# Calhepatin and an Antibody Fv: An Interface Read Mutation by Mutation

Target, calhepatin from *Lepidosiren paradoxus*: SADEQKLRERFEALDKDKSGTLSVDELYEGVHAVHPKVSRNDIVKIIEKVDTNKDGQVSWQEFIEAFKRLADLKL

Starting binder, an antibody Fv (VH and VL): VH: EVQLVESGAEVVKPGASVKMSCKASGYTFTDFNIHWIKQTPGQGLEWIGAIYPKDGTTSYTQKFKVKATLTSDKSSSTAYMQLSSLTSEDSAVYFCARDLGSKGGFIAYWGQGTSVTVSS VL: DIVMTQSPASLTVSLGQRATISCRASKSVKDGNDYLLHWYQQRPGQPPKLLIYLASELRSGVPARFNGSGSGTDFTLNIHPVEEEDAATYYCQHSENYLYTFGSGTKLEIK

Predicted structure:
């Protein structure tokens, strides 16, 4: 979708070292720019559900897929 | 894996100070707050305060503002708590812990605890 | 500041049955659409373990037999079916800007 495309572009820009991962702060910054009503704790809930290595660097492509599913509920 | 390894048990005299450490590994140390929690059998769990290692910002419960000093060292990924002017009421287990980066931090990763015994 | 009243102080539950633990806050713990109320398990000799955050969100890796519910000021942790490994002390915790308050704990014993 158009919102998904905007989010991918923002995450790519925030991913300066091109690791494919972003911190919680960076994920929140990117999402907030596209969806201003999404709270920080909404982001933390998604991160907790995404099966990552828990090191505080989250795959943003996996995050986008999980975020899309959560849009049915509130986001 | 995320780990927080705390320094060993301390037996100290009243009036002294103690400084304990919390070595973090398995994540980017500067991205999350480190919290400190006191546990005593009669008082349960009490939140002491937290430090944000990225900029050193600290927050304390009023009860502990004079008693505790929180610091961190980014280069060693280690958080520290110093307790001053110790009394028998300071005998407890002290945990360091990491939140999930949430607003209103809920505490997901805990160290094993540092036992402090203040003996007269 | 918020007072957290946790009940009961202890309970004994038969293996396989339901344990119900309550936590009441003196003021609403709502922040936006979330309730800043969390549940921890502490087994003897171990640090606390986060079970449930934001009232009802199950932490990854925690068994589905743990369930958190409630709103406003009244919150419940349910464990069903209770297993032997659930013998522990359970704490609720409110979190808010610079103020983090734990309940007094509930000791669960399995018979």
């Amino acid at each position: 979708s158009a919102d998904e495309q905007k989010l991918r572009e923002r995450f790519e820009a925030l991913d300066k070292d091109k690791s494919g991962t972003l911190s919680v702060d960076e994920l929140y910054e990117g999402v907030h720019a596209v969806h201003p009503k999404v709270s920080r704790n909404d982001i933390v809930k998604i991160i907790e559900k995404v099966d990552t290595n828990k090191d505080g660097q989250v795959s943003w492509q996996e995050f986008i897929e999980a975020f899309k599913r959560l849009a049915d509920l509130k986001l | 894996e995320v780990q927080l390894v705390e320094s060993g048990a301390e037996v100290v005299k009243p009036g002294a100070s103690v400084k304990m450490s919390c070595k973090a590994s398995g994540y980017t140390f500067t991205d999350f707050n480190i919290h400190w929690i006191k546990q005593t059998p009669g008082q349960g769990l009490e939140w002491i305060g937290a430090i944000y290692p990225k900029d050193g910002t600290t927050s304390y419960t009023q009860k502990f503002k004079v008693k505790a000093t929180l610091t961190s060292d980014k280069s060693s990924s280690t958080a520290y708590m110093q307790l001053s002017s110790l009394t028998s009421e300071d005998s407890a287990v002290y945990f360091c812990a990491r939140d999930l980066g949430s607003k209103g931090g809920f505490i997901a990763y805990w160290g094993q605890g540092t036992s402090v015994t203040v003996s007269s | 500041d918020i007072v957290m009243t946790q009940s009961p102080a202890s309970l004994t539950v038969s293996l396989g049955q339901r344990a119900t633990i309550s936590c009441r806050a003196s003021k609403s713990v709502k922040d936006g659409n979330d309730y800043l109320l969390h549940w921890y398990q502490q087994r003897p000799g171990q640090p606390p373990k986060l079970l449930i955050y934001l009232a009802s969100e199950l932490r990854s890796g925690v068994p589905a037999r743990f369930n958190g519910s409630g709103s406003g000021t009244d919150f419940t942790l349910n464990i069903h079916p209770v297993e032997e490994e659930d013998a522990a002390t359970y704490y609720c915790q409110h979190s808010e800007n610079y103020l983090y308050t734990f309940g007094s704990g509930t000791k669960l014993e399995i018979k």

Every structure here is modelled, and every effect on binding is a computed judgement drawn from how a structure prediction model rated the interface; nothing was measured.

## CDR-H2 and the edge of VL

The first variant carries VH K54Y, VL N33T and VL Y53H. In the baseline, VH K54 in CDR-H2 forms a salt bridge with target D25. VL Y53, a framework residue beside CDR-L2, packs against target E48, while VL N33 in CDR-L1 has no steady target contact. I'd call this trio a clear loser for binding the target, by prediction. The model settles on no reliable arrangement for the complex, so there are no new contacts to read. K54Y does remove a positive charge that faced an acid, which may contribute, but the three mutations can't be separated. The baseline stays as it was.

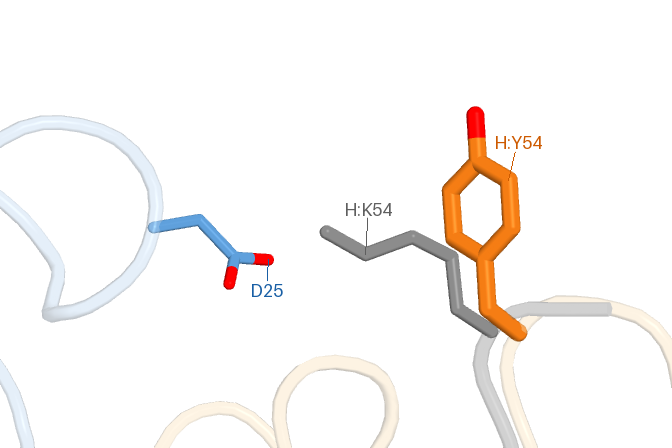
VH K54Y near target D25, with the old side chain in gray, the new one in orange and the target in blue; the variant is laid onto the earlier design's pose. In every panel, a dashed line is a polar contact in that particular model; the discussion ignores those that don't recur across predictions.

## CDR-H3 and its neighbours

The next variant pairs VH D31N with VH L100Y. D31, in CDR-H1, only grazes target S23, G56 and Q57. L100, in CDR-H3, packs on target V44 and E48. Introduced into the binder, the pair gives a predicted affinity that is improved. N31 now hydrogen-bonds to target Q57. Y100 keeps V44 and E48, adds G56, and hydrogen-bonds to target D51. A likely reason is that tyrosine offers both an aromatic ring and a polar hydroxyl. The whole pose shifts, though, so credit can't be divided. Both mutations join the baseline.

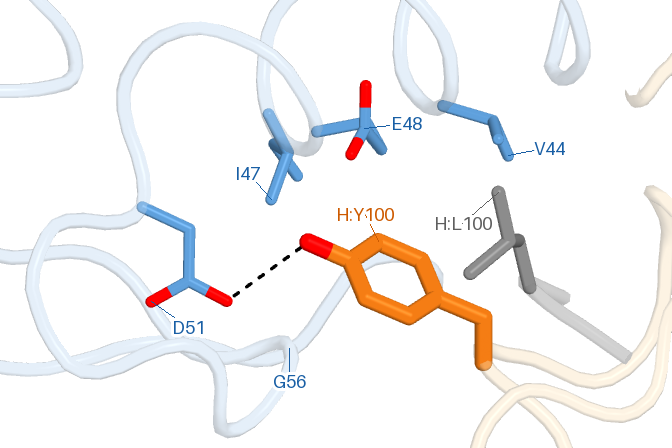
VH L100Y near target V44, I47, E48, D51 and G56.

Now VH S102R and K103V come together with VL L54F. S102 hydrogen-bonds to target D25, K103 packs on target R40, and L54 in CDR-L2 packs on target N41 and K45. Binding was evaluated for the trio, which is predicted to help. R102 makes backbone hydrogen bonds to D25 and R40. V103 packs on V24, D25, Y28 and R40, with backbone hydrogen bonds to D25 and R40. F54 reaches R40, N41 and V44. One inference is that K103V takes a positive charge away from R40 and leaves a compact hydrophobic group in its place. All three are carried forward, with their shares unresolved.

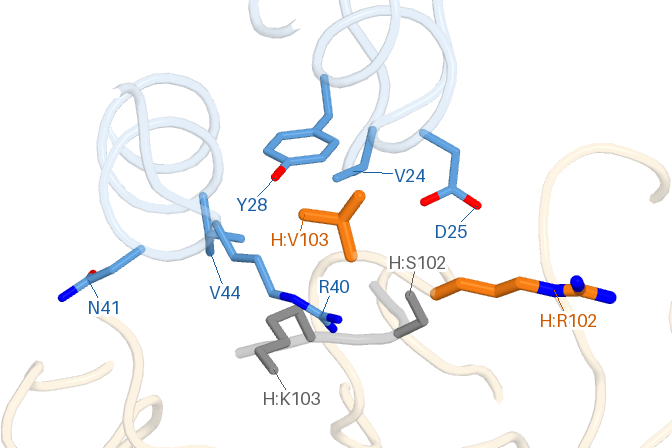
VH S102R and VH K103V near target V24, D25, Y28, R40, N41 and V44.

Three of the four positions changed so far are revisited next, with VH N31F, VH V103L and VL F54T. The baseline N31 packs on target S23 and hydrogen-bonds to Q57; V103 and F54 make the contacts just described. I'd call this combination a loser for binding the target, and the predicted drop is large. Again the model finds no dependable pose. N31F gives up a polar side chain and F54T an aromatic one, so either loss could matter, but nothing here isolates them. The baseline is unchanged.

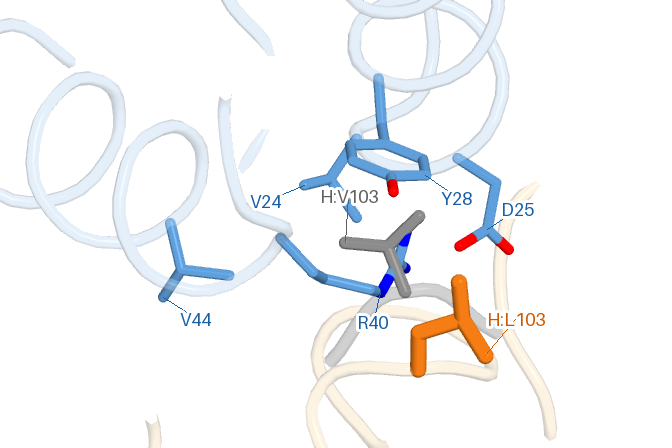
VH V103L near target V24, D25, Y28, R40 and V44.

## CDR-L2 facing CDR-H3

VL E57S is tested alone, so its effect can be read directly. E57 forms a salt bridge with target K45, packs on K45 and N41, and hydrogen-bonds to N41. Introduced into the binder, E57S gives a predicted affinity that is improved. S57 keeps the hydrogen bond to N41 and the packing on K45 but loses the salt bridge. Nearby, VL N33 now hydrogen-bonds to the backbone of target K37, and VL D34 packs on S39. Perhaps a small polar residue is enough here, though the contacts don't fully explain a gain that costs a charge pair. S57 enters the baseline.

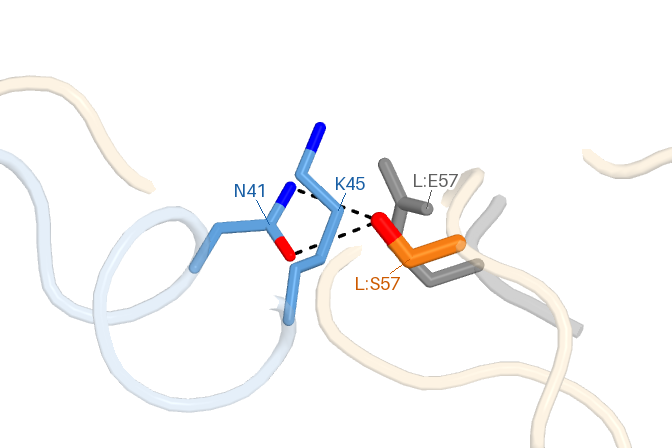
VL E57S near target N41 and K45.

The next variant combines VH Y100R, VH R102K and VL F54Y. Y100 packs on target V24, V44, I47 and G56 and hydrogen-bonds to E48. R102 makes a backbone hydrogen bond to D25, and F54 packs on R40, N41 and V44. Binding was evaluated for the three together, which are predicted to hurt it badly. R100 forms salt bridges with target E48 and D51, K102 keeps the backbone bond to D25, and Y54 loses V44. A plausible reading is that the new charge pairs don't repay the lost aromatic packing of Y100, although the other two changes may share the blame. None is kept.

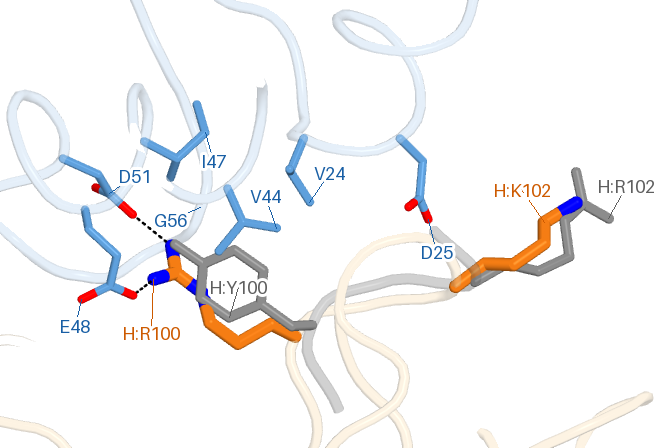
VH Y100R and VH R102K near target V24, D25, V44, I47, E48, D51 and G56.

VH G101T is another single mutation. G101 sits in CDR-H3 and makes only slight contact with target D25. I'd call G101T a loser for binding the target, with a large predicted drop. T101 does pack on target V24, so this is a loss despite a new contact. Meanwhile VH F32 trades target Q57 for D55 and G56, and VH T28 loses its hydrogen bond to Q57. The likely reason is size: glycine has no side chain, and threonine adds bulk. G101 stays.

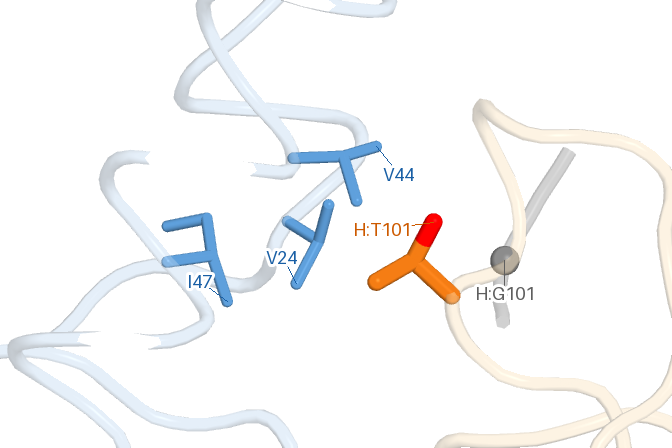
VH G101T near target V24, V44 and I47, with the old binder laid onto the new pose.

Arginine returns at VH position 100, this time with VL Y53E. Y100 has the same contacts as before, and VL Y53 packs on target V44 and K45. Introduced into the binder, Y100R with Y53E gives a predicted affinity that is compromised, though less severely than in the earlier arginine variant. R100 now only brushes V24, V44 and E48, while E53 gains a salt bridge with K45. Both replacements swap an aromatic ring for a charge beside target V44, which probably costs packing. The baseline holds.

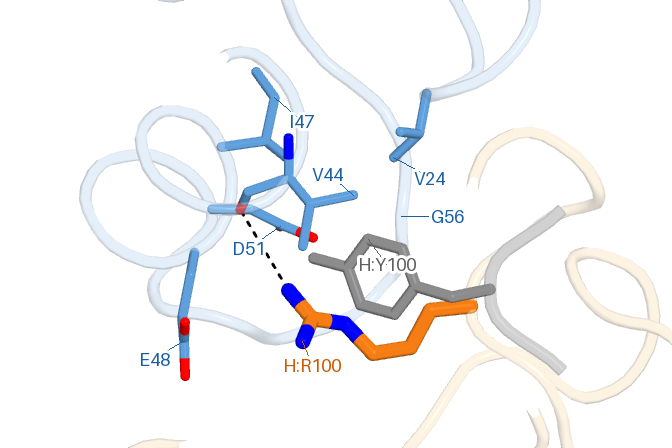
VH Y100R near target V24, V44, I47, E48, D51 and G56.

The following variant makes VH F32Y, VH Y100S and VL R59H. F32, in CDR-H1, packs on target Q57; Y100 holds its hydrophobic patch and E48; R59, in CDR-L2, forms a salt bridge with E48. Binding was evaluated for this set, which is predicted to hurt it strongly. No trustworthy pose emerges. Serine is too small to replace the packing of tyrosine, which may be part of the answer, but three changes at once leave the cause open. All three are dropped.

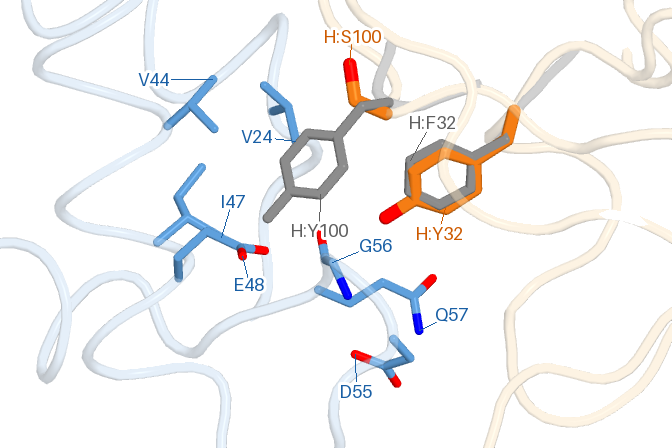
VH F32Y and VH Y100S near target V24, V44, I47, E48, D55, G56 and Q57, with the variant laid onto the earlier design's pose.

## CDR-L3 and CDR-H1

Attention moves to CDR-L3 with VL S95E, N97D and Y98N. None of the three original residues has a steady target contact. I'd call this set a winner for binding the target, by prediction. E95 forms a salt bridge with target R40, while D97 and N98 still touch nothing steadily. Opposite charges make E95 the most readable contributor, but the set was never split. In CDR-H1, VH Y27 now packs on target D55, and F32 on V24 and G56. All three mutations join the baseline.

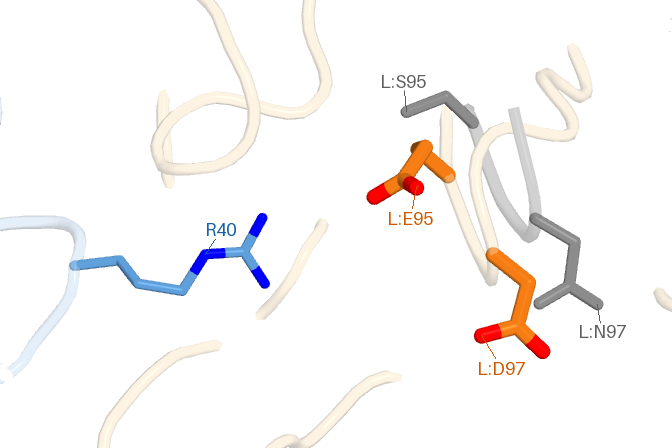
VL S95E and VL N97D near target R40.

CDR-H1 is then changed directly with VH Y27R and N31T, alongside Y52N in CDR-H2. Y27 packs on target D55, N31 hydrogen-bonds to Q57, and Y52 scarcely meets D25. Introduced into the binder, the trio gives a predicted affinity that is compromised. R27 gains a salt bridge with D55 and packs on Q57, T31 packs on S23 without the bond to Q57, and N52 has no steady contact. VH F32 also loses V24 and G56. That lost aromatic packing may outweigh the new charge pair. The baseline is retained.

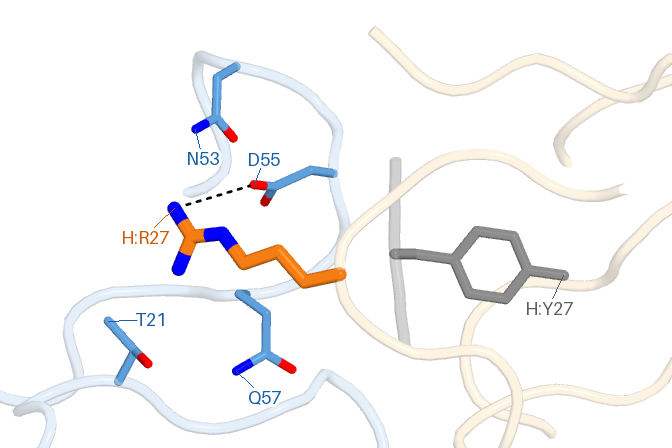
VH Y27R near target T21, N53, D55 and Q57, with the old binder laid onto the new pose.

## CDR-H3 opposite the light chain

VH G105N is paired with VL S57T. G105 lightly touches target R40, and S57 hydrogen-bonds to N41. Binding was evaluated for the pair, which is predicted neither to help nor to hurt. N105 still touches R40 only lightly; T57 keeps the bond to N41 and packs on K45. Threonine is a modest change from serine, small and with the same hydroxyl chemistry, which fits the flat result. With no gain, neither is adopted.

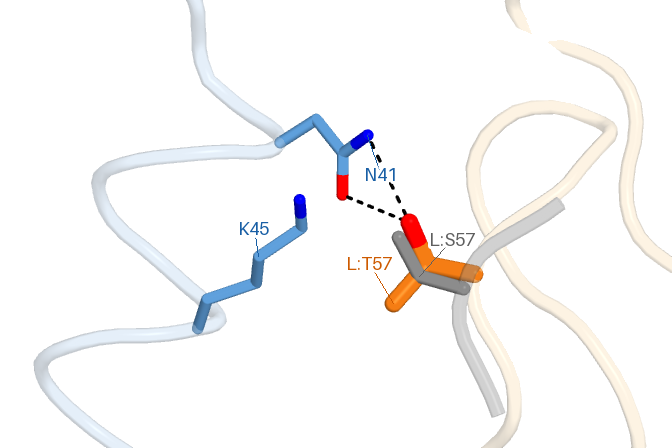
VL S57T near target N41 and K45.

Next come VH V103F, VL D31E and VL S57L. V103 packs on target Y28, R40, I43 and V44 and makes a backbone hydrogen bond to R40. VL D31 forms a salt bridge with R40, and S57 bonds to N41. I'd call the trio a loser for binding the target, with a large predicted drop. Yet F103 touches more of the target than valine did, adding V24, D25 and I47, and E31 keeps its salt bridge. L57 packs on N41 and K45 but loses the hydrogen bond. Phenylalanine's extra bulk may disturb the loop, since VH R102 loses contacts with Y28 and R40. The baseline stands.

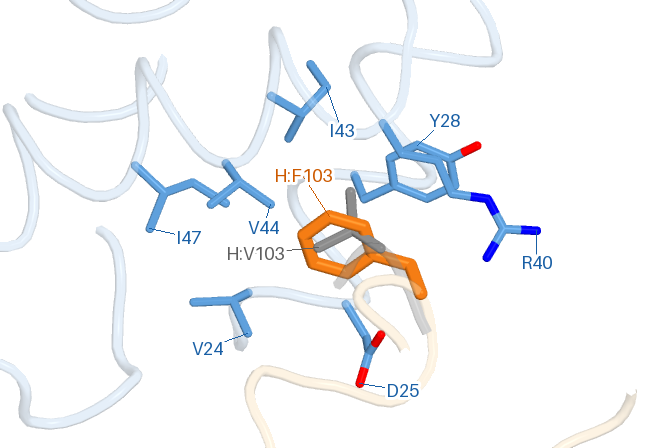
VH V103F near target V24, D25, Y28, R40, I43, V44 and I47.

S57T appears again, now with VH G104R and VL N33G. G104 makes a backbone hydrogen bond to target R40, and N33 hydrogen-bonds to the backbone of K37. Introduced into the binder, the three give a predicted affinity that is heavily compromised. R104 and G33 have no steady contacts, while T57 behaves as it did beside G105N. Arginine brings a positive charge close to target R40, a probable source of repulsion. None is carried forward.

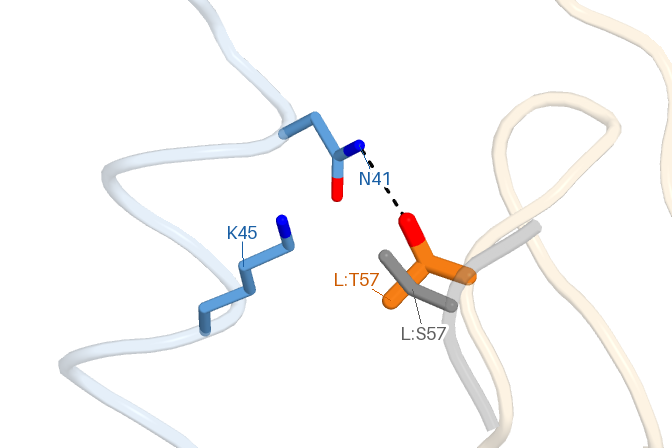
VL S57T near target N41 and K45.

The next variant has VH G26L, VH R102Q and VL D34I. G26 barely meets target K54 and D55. R102 has a salt bridge with D25, backbone hydrogen bonds to D25 and R40, and packing on Y28. D34 packs on S39 and R40 and hydrogen-bonds to the backbone of R40 and N41. Binding was evaluated for the trio, which is predicted to hurt it severely. Q102 keeps only the backbone bond to D25, I34 only packing on R40, and L26 a faint touch on D55. Losing two charged side chains beside oppositely charged target residues is a reasonable explanation. The baseline remains.

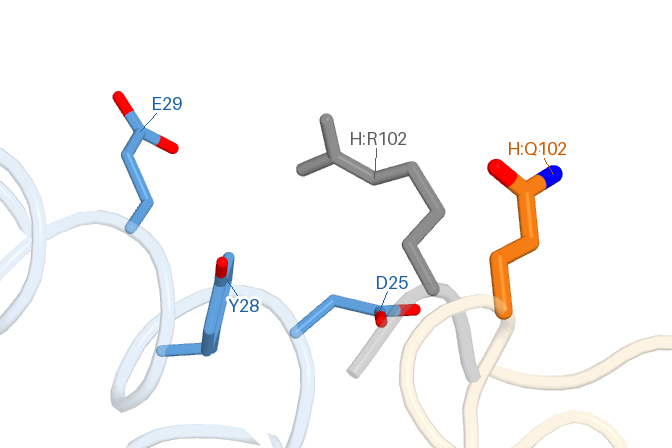
VH R102Q near target D25, Y28 and E29.

VL D34 changes again, to alanine, together with VH G105L. D34 has the contacts just given, and G105 lightly touches R40. I'd call the pair a loser for binding the target, again by a wide predicted margin. A34 packs on N41 but has no polar group to replace the lost hydrogen bonds, and L105 finds no steady contact. The pose also shifts, and VH Y100 loses its bond to E48, so the damage can't be pinned on one position.

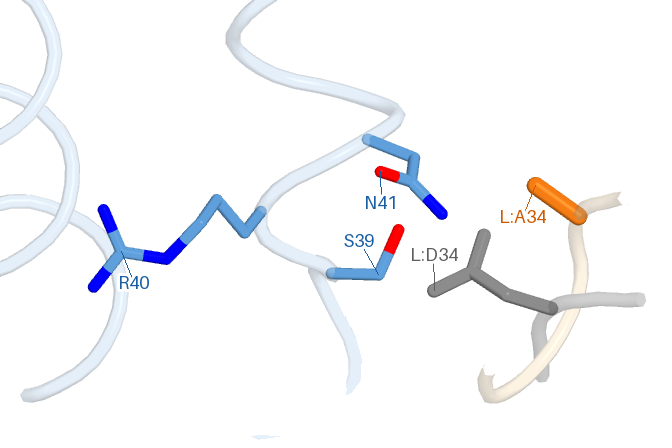
VL D34A near target S39, R40 and N41.

## The assembled interface

The overall best is the baseline that took in the CDR-L3 set. It carries VH D31N, L100Y, S102R and K103V, and VL L54F, E57S, S95E, N97D and Y98N. It is predicted to bind far better than the starting design.

Final binder (VH and VL): VH: EVQLVESGAEVVKPGASVKMSCKASGYTFTNFNIHWIKQTPGQGLEWIGAIYPKDGTTSYTQKFKVKATLTSDKSSSTAYMQLSSLTSEDSAVYFCARDYGRVGGFIAYWGQGTSVTVSS VL: DIVMTQSPASLTVSLGQRATISCRASKSVKDGNDYLLHWYQQRPGQPPKLLIYFASSLRSGVPARFNGSGSGTDFTLNIHPVEEEDAATYYCQHEEDNLYTFGSGTKLEIK

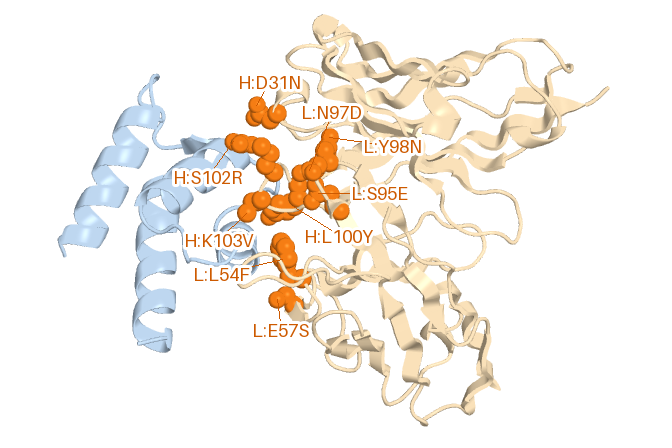
The whole final complex, with the target in pale blue, the binder in pale orange and the side chains that differ from the start as orange spheres.

## What calhepatin asks of a binder

The predictions favor a CDR-H3 that fills the patch around target V24, V44 and I47. At VH 100 that means tyrosine: arginine lost twice and serine once, always in company. At VH 103 they favor compact valine, since variants with leucine or phenylalanine fell far behind. At VH 102, arginine suits the acid D25; lysine and glutamine appeared only in losing combinations.

Target R40 wants negative charge from VL, supplied by D31, D34 and E95. Replacing D34 with isoleucine or alanine coincided with large losses. VL 54 favors phenylalanine, and VL 57 a small polar residue: serine won alone, and threonine was neutral in one pair.

Keep VH G101, where threonine alone was costly, and be wary of bulk or positive charge at G104. G105 seems to tolerate asparagine, while leucine there came with a loss. In CDR-H1, the safer choices are Y27, N31 and F32.

Above all, avoid trading well-packed aromatics for charge. New salt bridges appeared in several losing variants, so a new contact alone is weak evidence of a better binder.